Scientist: How does a small protein grip a surface that mixes an exposed strand, greasy side chains and charged ones? That is the problem posed by this DUF1902 domain-containing protein from Caldithrix sp. RBG_13_44_9.

The target sequence is: MRTLDKIVFRGYAKKEEDIWVAICIDLNIAAQGNGVKEAMDTCSEMISEYIEFVCKQYPDQLGKYIPRPAPKEFIEEYNQMMKLIIGKEESKKIPSKLWSYESENLALCGA

The starting minibinder is: MSEEYKKLAVFREKDGKVAYFKGEMSEEEAEELKEFLGKNAKIGKAKDLKEAIKIGEELKKENQ

Computed backbone of the complex, before any changes:
């Protein structure tokens, strides 16, 4: 049986003041938490629930709702972080982390 | 279109956790997603993530 390929939704997390925000740039979902793990976990839960909702309610229109890109300022910030990692440099300005969400096999939505 | 839409966020709260879509969401889009957003959804004006965080923390407290 051929399973569908995993779909990777790109994101990053950063600390603003004393709160972490995880941002998925491919679905325009942001979540906050008291630590980087909480923010990323909350974001991942929301992504999962959003995908399940779209699959259940609009199974014939997935491309309308996925992807749903974030505003360009977040995409540009993601790109800047990626460039620093590829250049083997660490950002010291704001605590931050690249992150991704791998979809479960949701091509069988509502199956 | 003004920069006002860049200041909007649509907040979803569930089980004391807050997530949001940042930036404009049309009325049609909001209606299409209303069951996902739930009855506790909130539209907030937040010029940046700092302001969005404040709104999100408020929403968490309101639902504890």

Colleague: All the structures and binding changes here are a model's predictions, not observations. The binder's second strand pairs its backbone with target Ala30 and Gln32. Its first helix lies against target Tyr50, Phe53 and Tyr65, and its second against target Ile19 and Val21. The starting design is our template, and each candidate is built on the current template and compared with it.

Scientist: What do Val18Ala, Tyr20Arg and Ile53Tyr do?

Colleague: The modelled interaction gets much weaker, with no reliable placement for the binder. Val18 and Tyr20 provide the strand pairing, while Ile53 rests on target Glu16, Ile19 and Val21. Any of these substitutions could be responsible.

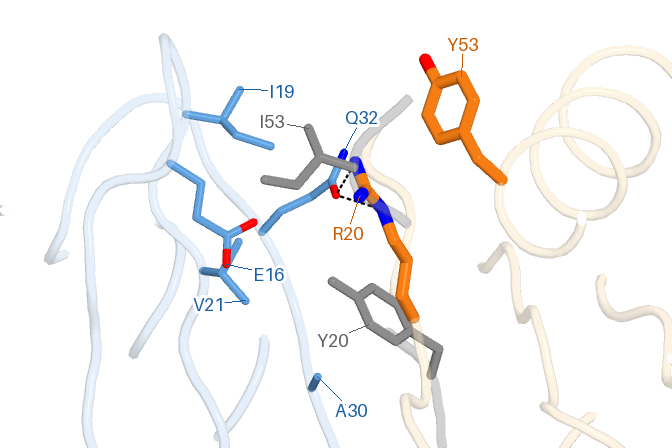
Tyr20Arg and Ile53Tyr near target Ile19, Val21, Ala30 and Gln32, with old side chains gray, new ones orange and target residues blue. These views use one predicted model apiece and draw its polar contacts as dashes; a bond that most other predictions lack is treated as absent in the text.

Scientist: And Ala52Ser, in the second helix?

Colleague: It weakens the modelled interaction. Alanine and serine alike only graze target Gln32, and binder Leu49 gains contact with target Ile23, so the contacts don't explain the loss. Serine may suit the helix less well.

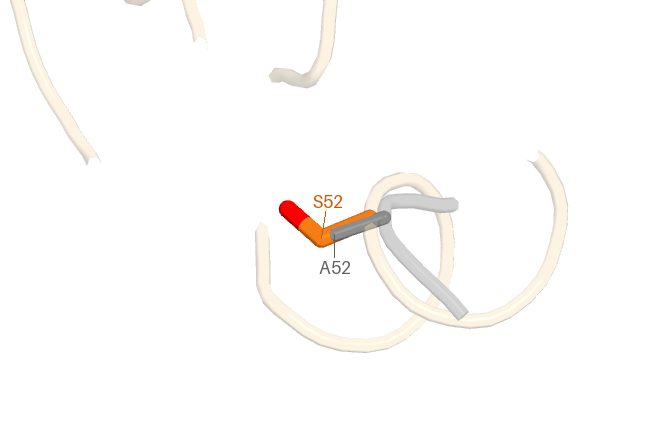
Ala52Ser, with no target residue near enough to draw.

Scientist: How about Lys17Tyr, Glu32Val and Lys50Asn?

Colleague: The modelled interaction gets weaker. The original side chains form salt bridges with target Glu45, Lys64 and Glu17, respectively, and these disappear. Tyr17 finds target Met46, and Val32 meets target Phe53, Tyr58 and Tyr65. But the binder shifts and loses Val18's backbone hydrogen bond to target Gln32, which the new packing may not repay.

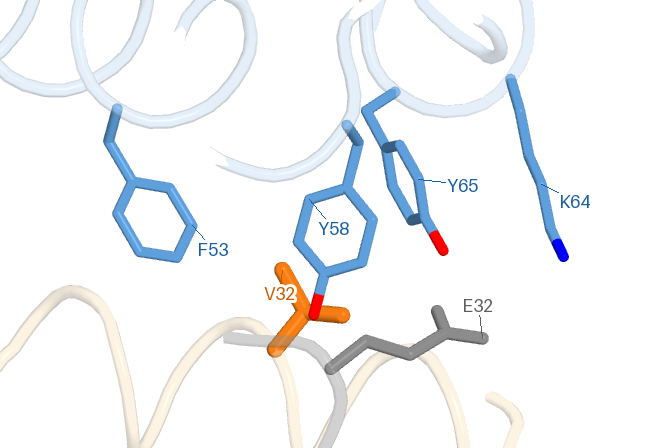
Glu32Val with target Phe53, Tyr58, Lys64 and Tyr65.

Scientist: What happens with Arg12Asn alone?

Colleague: A much weaker modelled interaction, and no dependable pose. In the template, Arg12 reaches from the first strand to lie against target Met46 and pair with target Glu49. Asparagine is shorter, uncharged and often a poor fit in strands, so the cause could be local structure as well as lost contact.

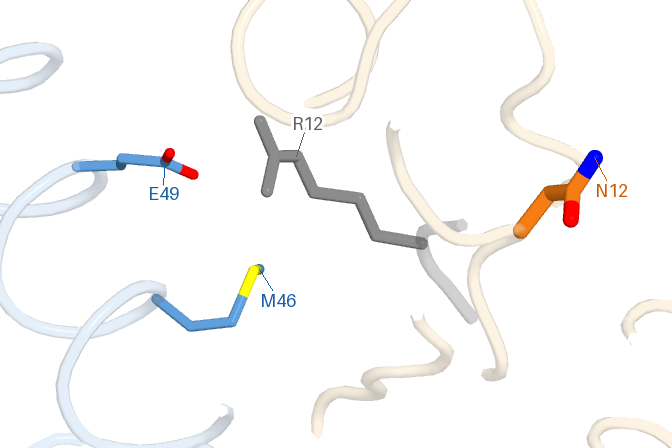
Arg12Asn with target Met46 and Glu49.

Scientist: Suppose Arg12Asn comes with Lys14Ala and Ile53Leu?

Colleague: The modelled interaction is again far weaker, and the binder's position is uncertain. This removes the positive charges facing target Glu49 and reshapes the side chain against target Ile19 and Val21. Arg12Asn does comparable damage alone, so we learn little about the others.

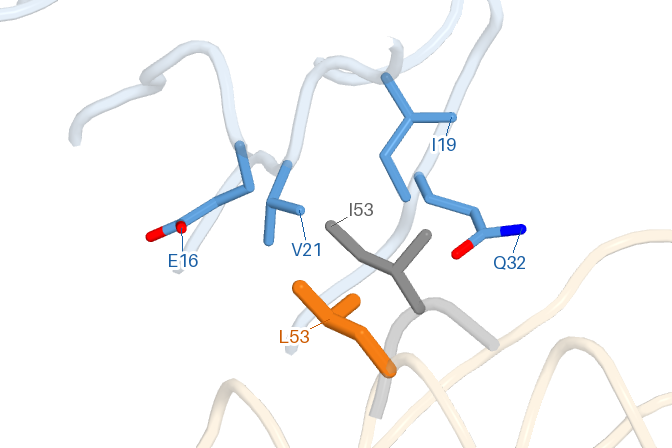
Ile53Leu with target Glu16, Ile19, Val21 and Gln32.

Scientist: What about Arg12Ser, Val18Met and Glu32Asp?

Colleague: They make the modelled interaction much weaker. Ser12 has no lasting contact, and Met18 merely brushes target Thr42, without the backbone bond to target Gln32. The shorter Asp32 keeps target Tyr65 but loses target Tyr58 and Lys64. Binder Ile53 also loses its hydrogen bond to target Gln32, suggesting that this end of the strand pairing loosens.

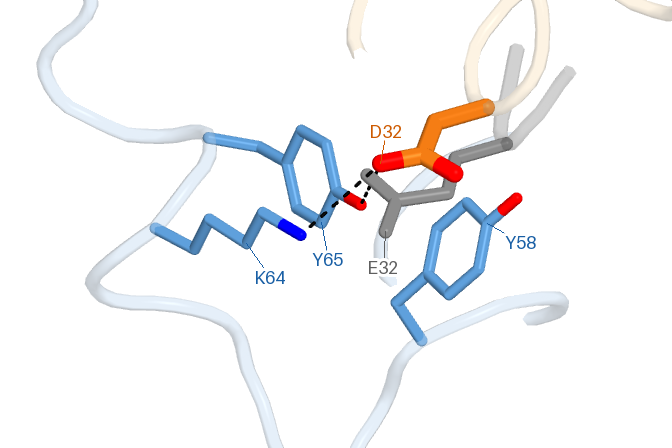
Glu32Asp with target Tyr58, Lys64 and Tyr65.

Scientist: And Lys17Asn, Val18Met and Phe21His?

Colleague: The modelled interaction weakens sharply, leaving no trustworthy pose. All three sit on the pairing strand, where Lys17 meets target Glu45 and Phe21 packs against target Ile29 and Tyr50. Polar histidine may suit that greasy patch poorly, but its effect isn't isolated.

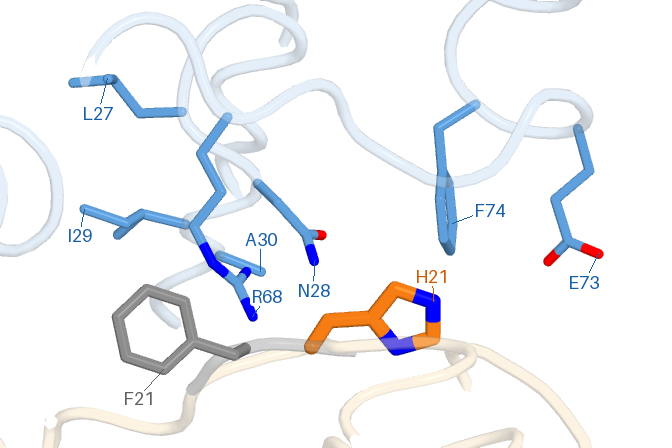
Phe21His laid onto the earlier design's pose, with target Leu27, Ile29, Arg68 and Phe74.

Scientist: How does a candidate with Arg12Leu, Ala19Gly and Phe36Gly fare?

Colleague: Its modelled interaction is far weaker. Leu12 keeps target Met46 but cannot form a salt bridge. Gly19 only skims target Ala31 and Met46, where alanine nestled, and Gly36 gives up the ring's contacts with target Glu49, Tyr50 and Phe53. The glycines probably cost both packing and backbone rigidity.

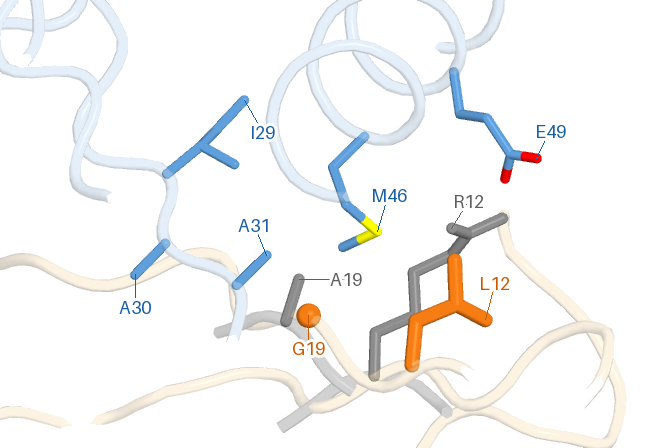
Ala19Gly and Arg12Leu with target Ala31, Met46 and Glu49.

Scientist: What comes of Arg12Ala, Glu32Asp and Lys50Met?

Colleague: The modelled interaction is essentially unchanged, so the template stays. Ala12 and Asp32 make no steady contact, while Met50 lies against target Glu16 and Glu17 without the old salt bridge. Binder Val18 and Tyr20 gain packing against target Gln32, which may compensate. Arg12's salt bridge is therefore dispensable in this setting, and its loss is unlikely to explain Arg12Asn fully.

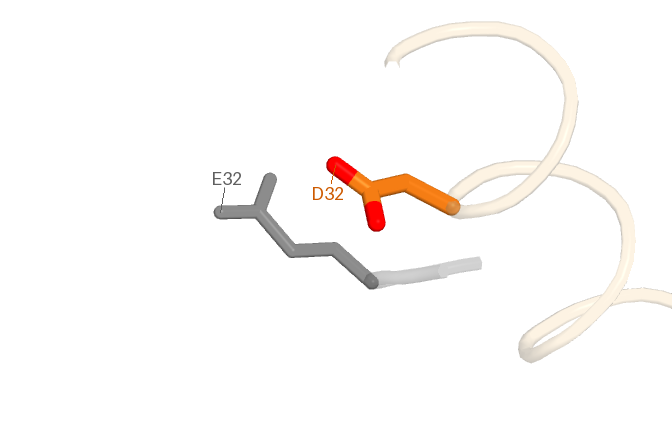
Glu32Asp, with the old binder laid onto the new pose and no target residue close enough to draw.

Scientist: And Lys50His by itself?

Colleague: The modelled interaction gets stronger, and this becomes the template. Histidine gives up the salt bridge to target Glu17 and hardly touches the target. Elsewhere, binder Val18 and Tyr20 settle against target Gln32 and binder Leu37 against target Met46, though binder Glu32 loses its bridge to target Lys64. The benefit seems indirect, perhaps from a different seating of the binder.

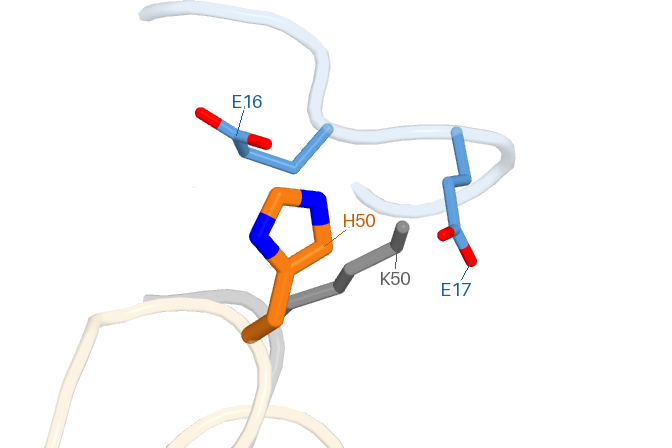
Lys50His with target Glu16 and Glu17.

Scientist: What does Leu33Phe do in the first helix?

Colleague: It gives a weaker modelled interaction. Leu33 now only brushes target Arg68, whereas phenylalanine reaches target Met46, Tyr50 and Phe53. However, binder Phe21 loses target Met46, and binder Phe36 loses target Met46 and Tyr50. The larger ring appears to displace its neighbors.

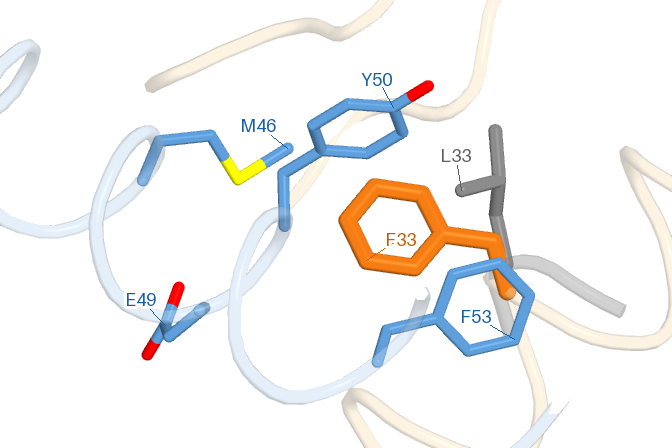
Leu33Phe with target Met46, Tyr50 and Phe53, the old binder laid onto the new pose.

Scientist: How about Lys22His?

Colleague: The modelled interaction stays about level, and we keep Lys22. Lysine makes glancing contact with target Asn28, Pro71 and Phe74. The histidine variant has a hydrogen bond involving the backbone to target Asn28, and binder Arg12 regains target Met46, with no clear net benefit.

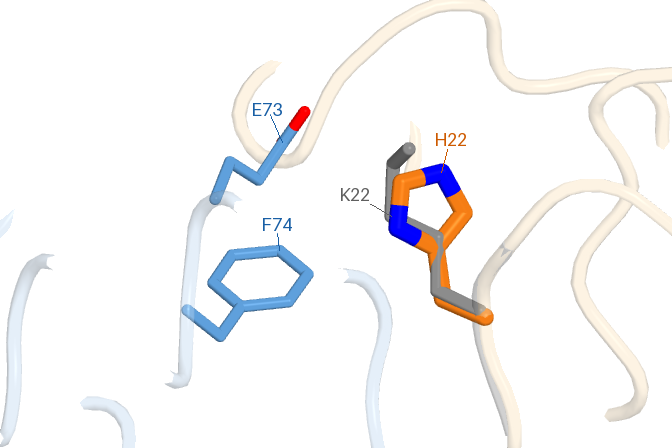
Lys22His with target Glu73 and Phe74.

Scientist: What about Tyr20Phe, Phe21Leu and Lys22Gln together?

Colleague: They strengthen the modelled interaction, and all three enter the template. Phe20 keeps the backbone pairing with target Ala30 but loses tyrosine's contacts with target Gln32. Leu21 retains target Ile29, Tyr50 and Arg68 while releasing target Met46. Gln22 pairs backbones with target Asn28, packs against it and hydrogen bonds to target Arg68. Longer strand pairing plausibly outweighs binder Phe36's loss of target Met46, Glu49 and Tyr50, though no single substitution can take the credit.

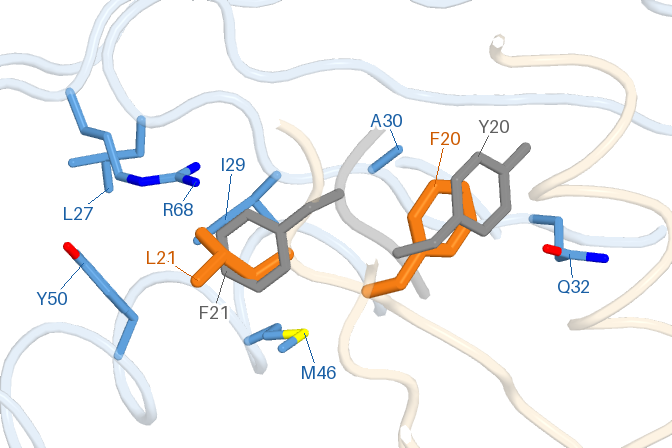
Phe21Leu and Tyr20Phe with target Ile29, Ala30, Gln32, Met46, Tyr50 and Arg68.

Scientist: And Arg12Lys, Leu21Tyr and Glu32Ile on that template?

Colleague: The modelled interaction becomes much weaker. Lys12 keeps the salt bridge to target Glu49 but not to target Glu45. Ile32 loses glutamate's contacts with target Phe53, Gln57 and Tyr58. Tyr21 keeps leucine's partners and adds target Asn28, while binder Gln22 loses its backbone pairing with that residue. The ring may crowd this end of the strand.

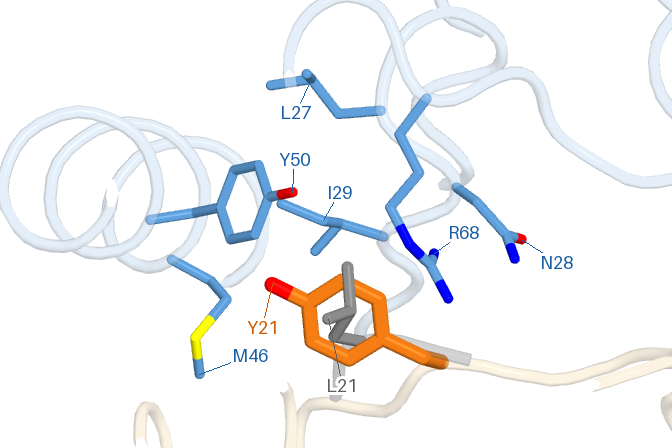
Leu21Tyr with target Asn28, Ile29, Tyr50 and Arg68.

Scientist: What if we combine Leu21Phe, Glu32Ile and Leu33Met?

Colleague: The result is a far weaker modelled interaction. Phe21 trades target Arg68 for Met46, Met33 moves from target Phe53 to Tyr50 and Arg68, and Ile32 touches target Tyr65 without a hydrogen bond to target Tyr58. Binder Gln22 again loses its pairing with target Asn28. This candidate and the previous one share both a ring at 21 and Ile32, so either could be at fault.

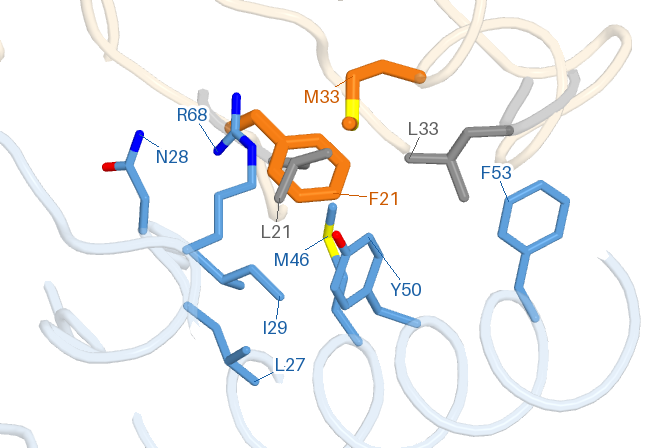
Leu21Phe and Leu33Met with target Ile29, Met46, Tyr50, Phe53 and Arg68.

Scientist: How do Ala19Leu, Glu29Gln and Phe36Tyr behave?

Colleague: The modelled interaction gets considerably weaker. Leu19 adds target Thr42 to alanine's contacts, and Gln29 loses the hydrogen bond to target Tyr65. Tyr36 keeps target Phe53 and hydrogen bonds to target Glu52, but leaves target Lys56. Binder Gln22 also loses some contact with target Asn28. Extra bulk at 19 might disturb the strand, but that is not tested separately.

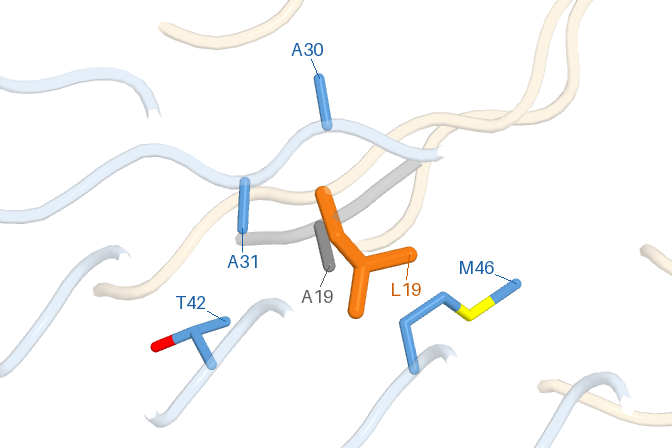
Ala19Leu with target Ala31, Thr42 and Met46.

Scientist: What does the charge reversal Glu32Lys do?

Colleague: It leaves the modelled interaction about the same, so Glu32 stays. Lysine loses the hydrogen bond to target Tyr58 but still lies against target Phe53 and Gln57. Here the side chain's length may matter more than its charge.

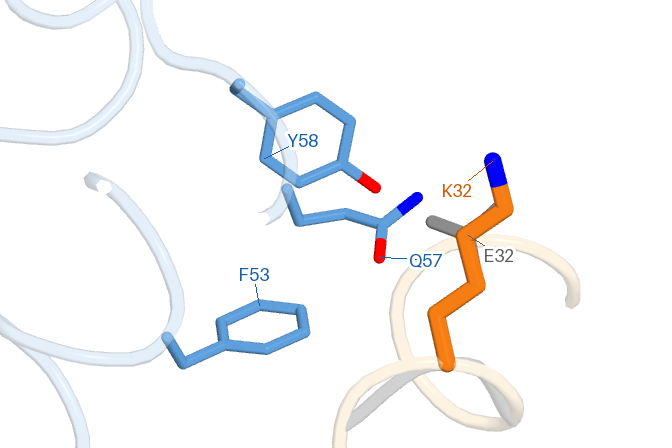
Glu32Lys with target Phe53, Gln57 and Tyr58.

Scientist: Which design comes out best overall?

Colleague: The one carrying Tyr20Phe, Phe21Leu, Lys22Gln and Lys50His. Its modelled interaction is much stronger than the starting design's, and its interface is predicted with confidence.

Its sequence is: MSEEYKKLAVFREKDGKVAFLQGEMSEEEAEELKEFLGKNAKIGKAKDLHEAIKIGEELKKENQ

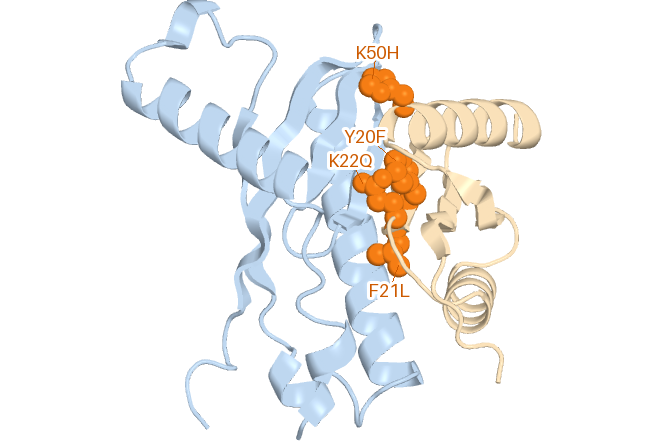
The final complex, with the target pale blue, the binder pale orange and side chains that differ from the start as orange spheres.

Scientist: So what does this target want from a binder?

Colleague: The predictions favor a strand that pairs, through binder positions 18, 20 and 22, with target Gln32, Ala30 and Asn28. Along it they favor valine at 18, small alanine at 19, an aromatic at 20, and leucine at 21 beside glutamine at 22, although those preferences come from combined substitutions.

Around the strand, the favored design places hydrophobic Leu33 and Phe36 against target Phe53, and Leu49 and Ile53 against target Val21. Binder Arg12 and Lys17 offer positive charge to the acidic patch at target Glu45 and Glu49. Binder position 32 accepts a long side chain of either charge, and position 50 does better with histidine than lysine, despite losing a salt bridge.

The predictions argue against asparagine at 12, phenylalanine at 33 and serine at 52 and, less directly, against glycines at 19 and 36. Above all, avoid adding local contacts at the expense of neighboring packing or the strand pairing.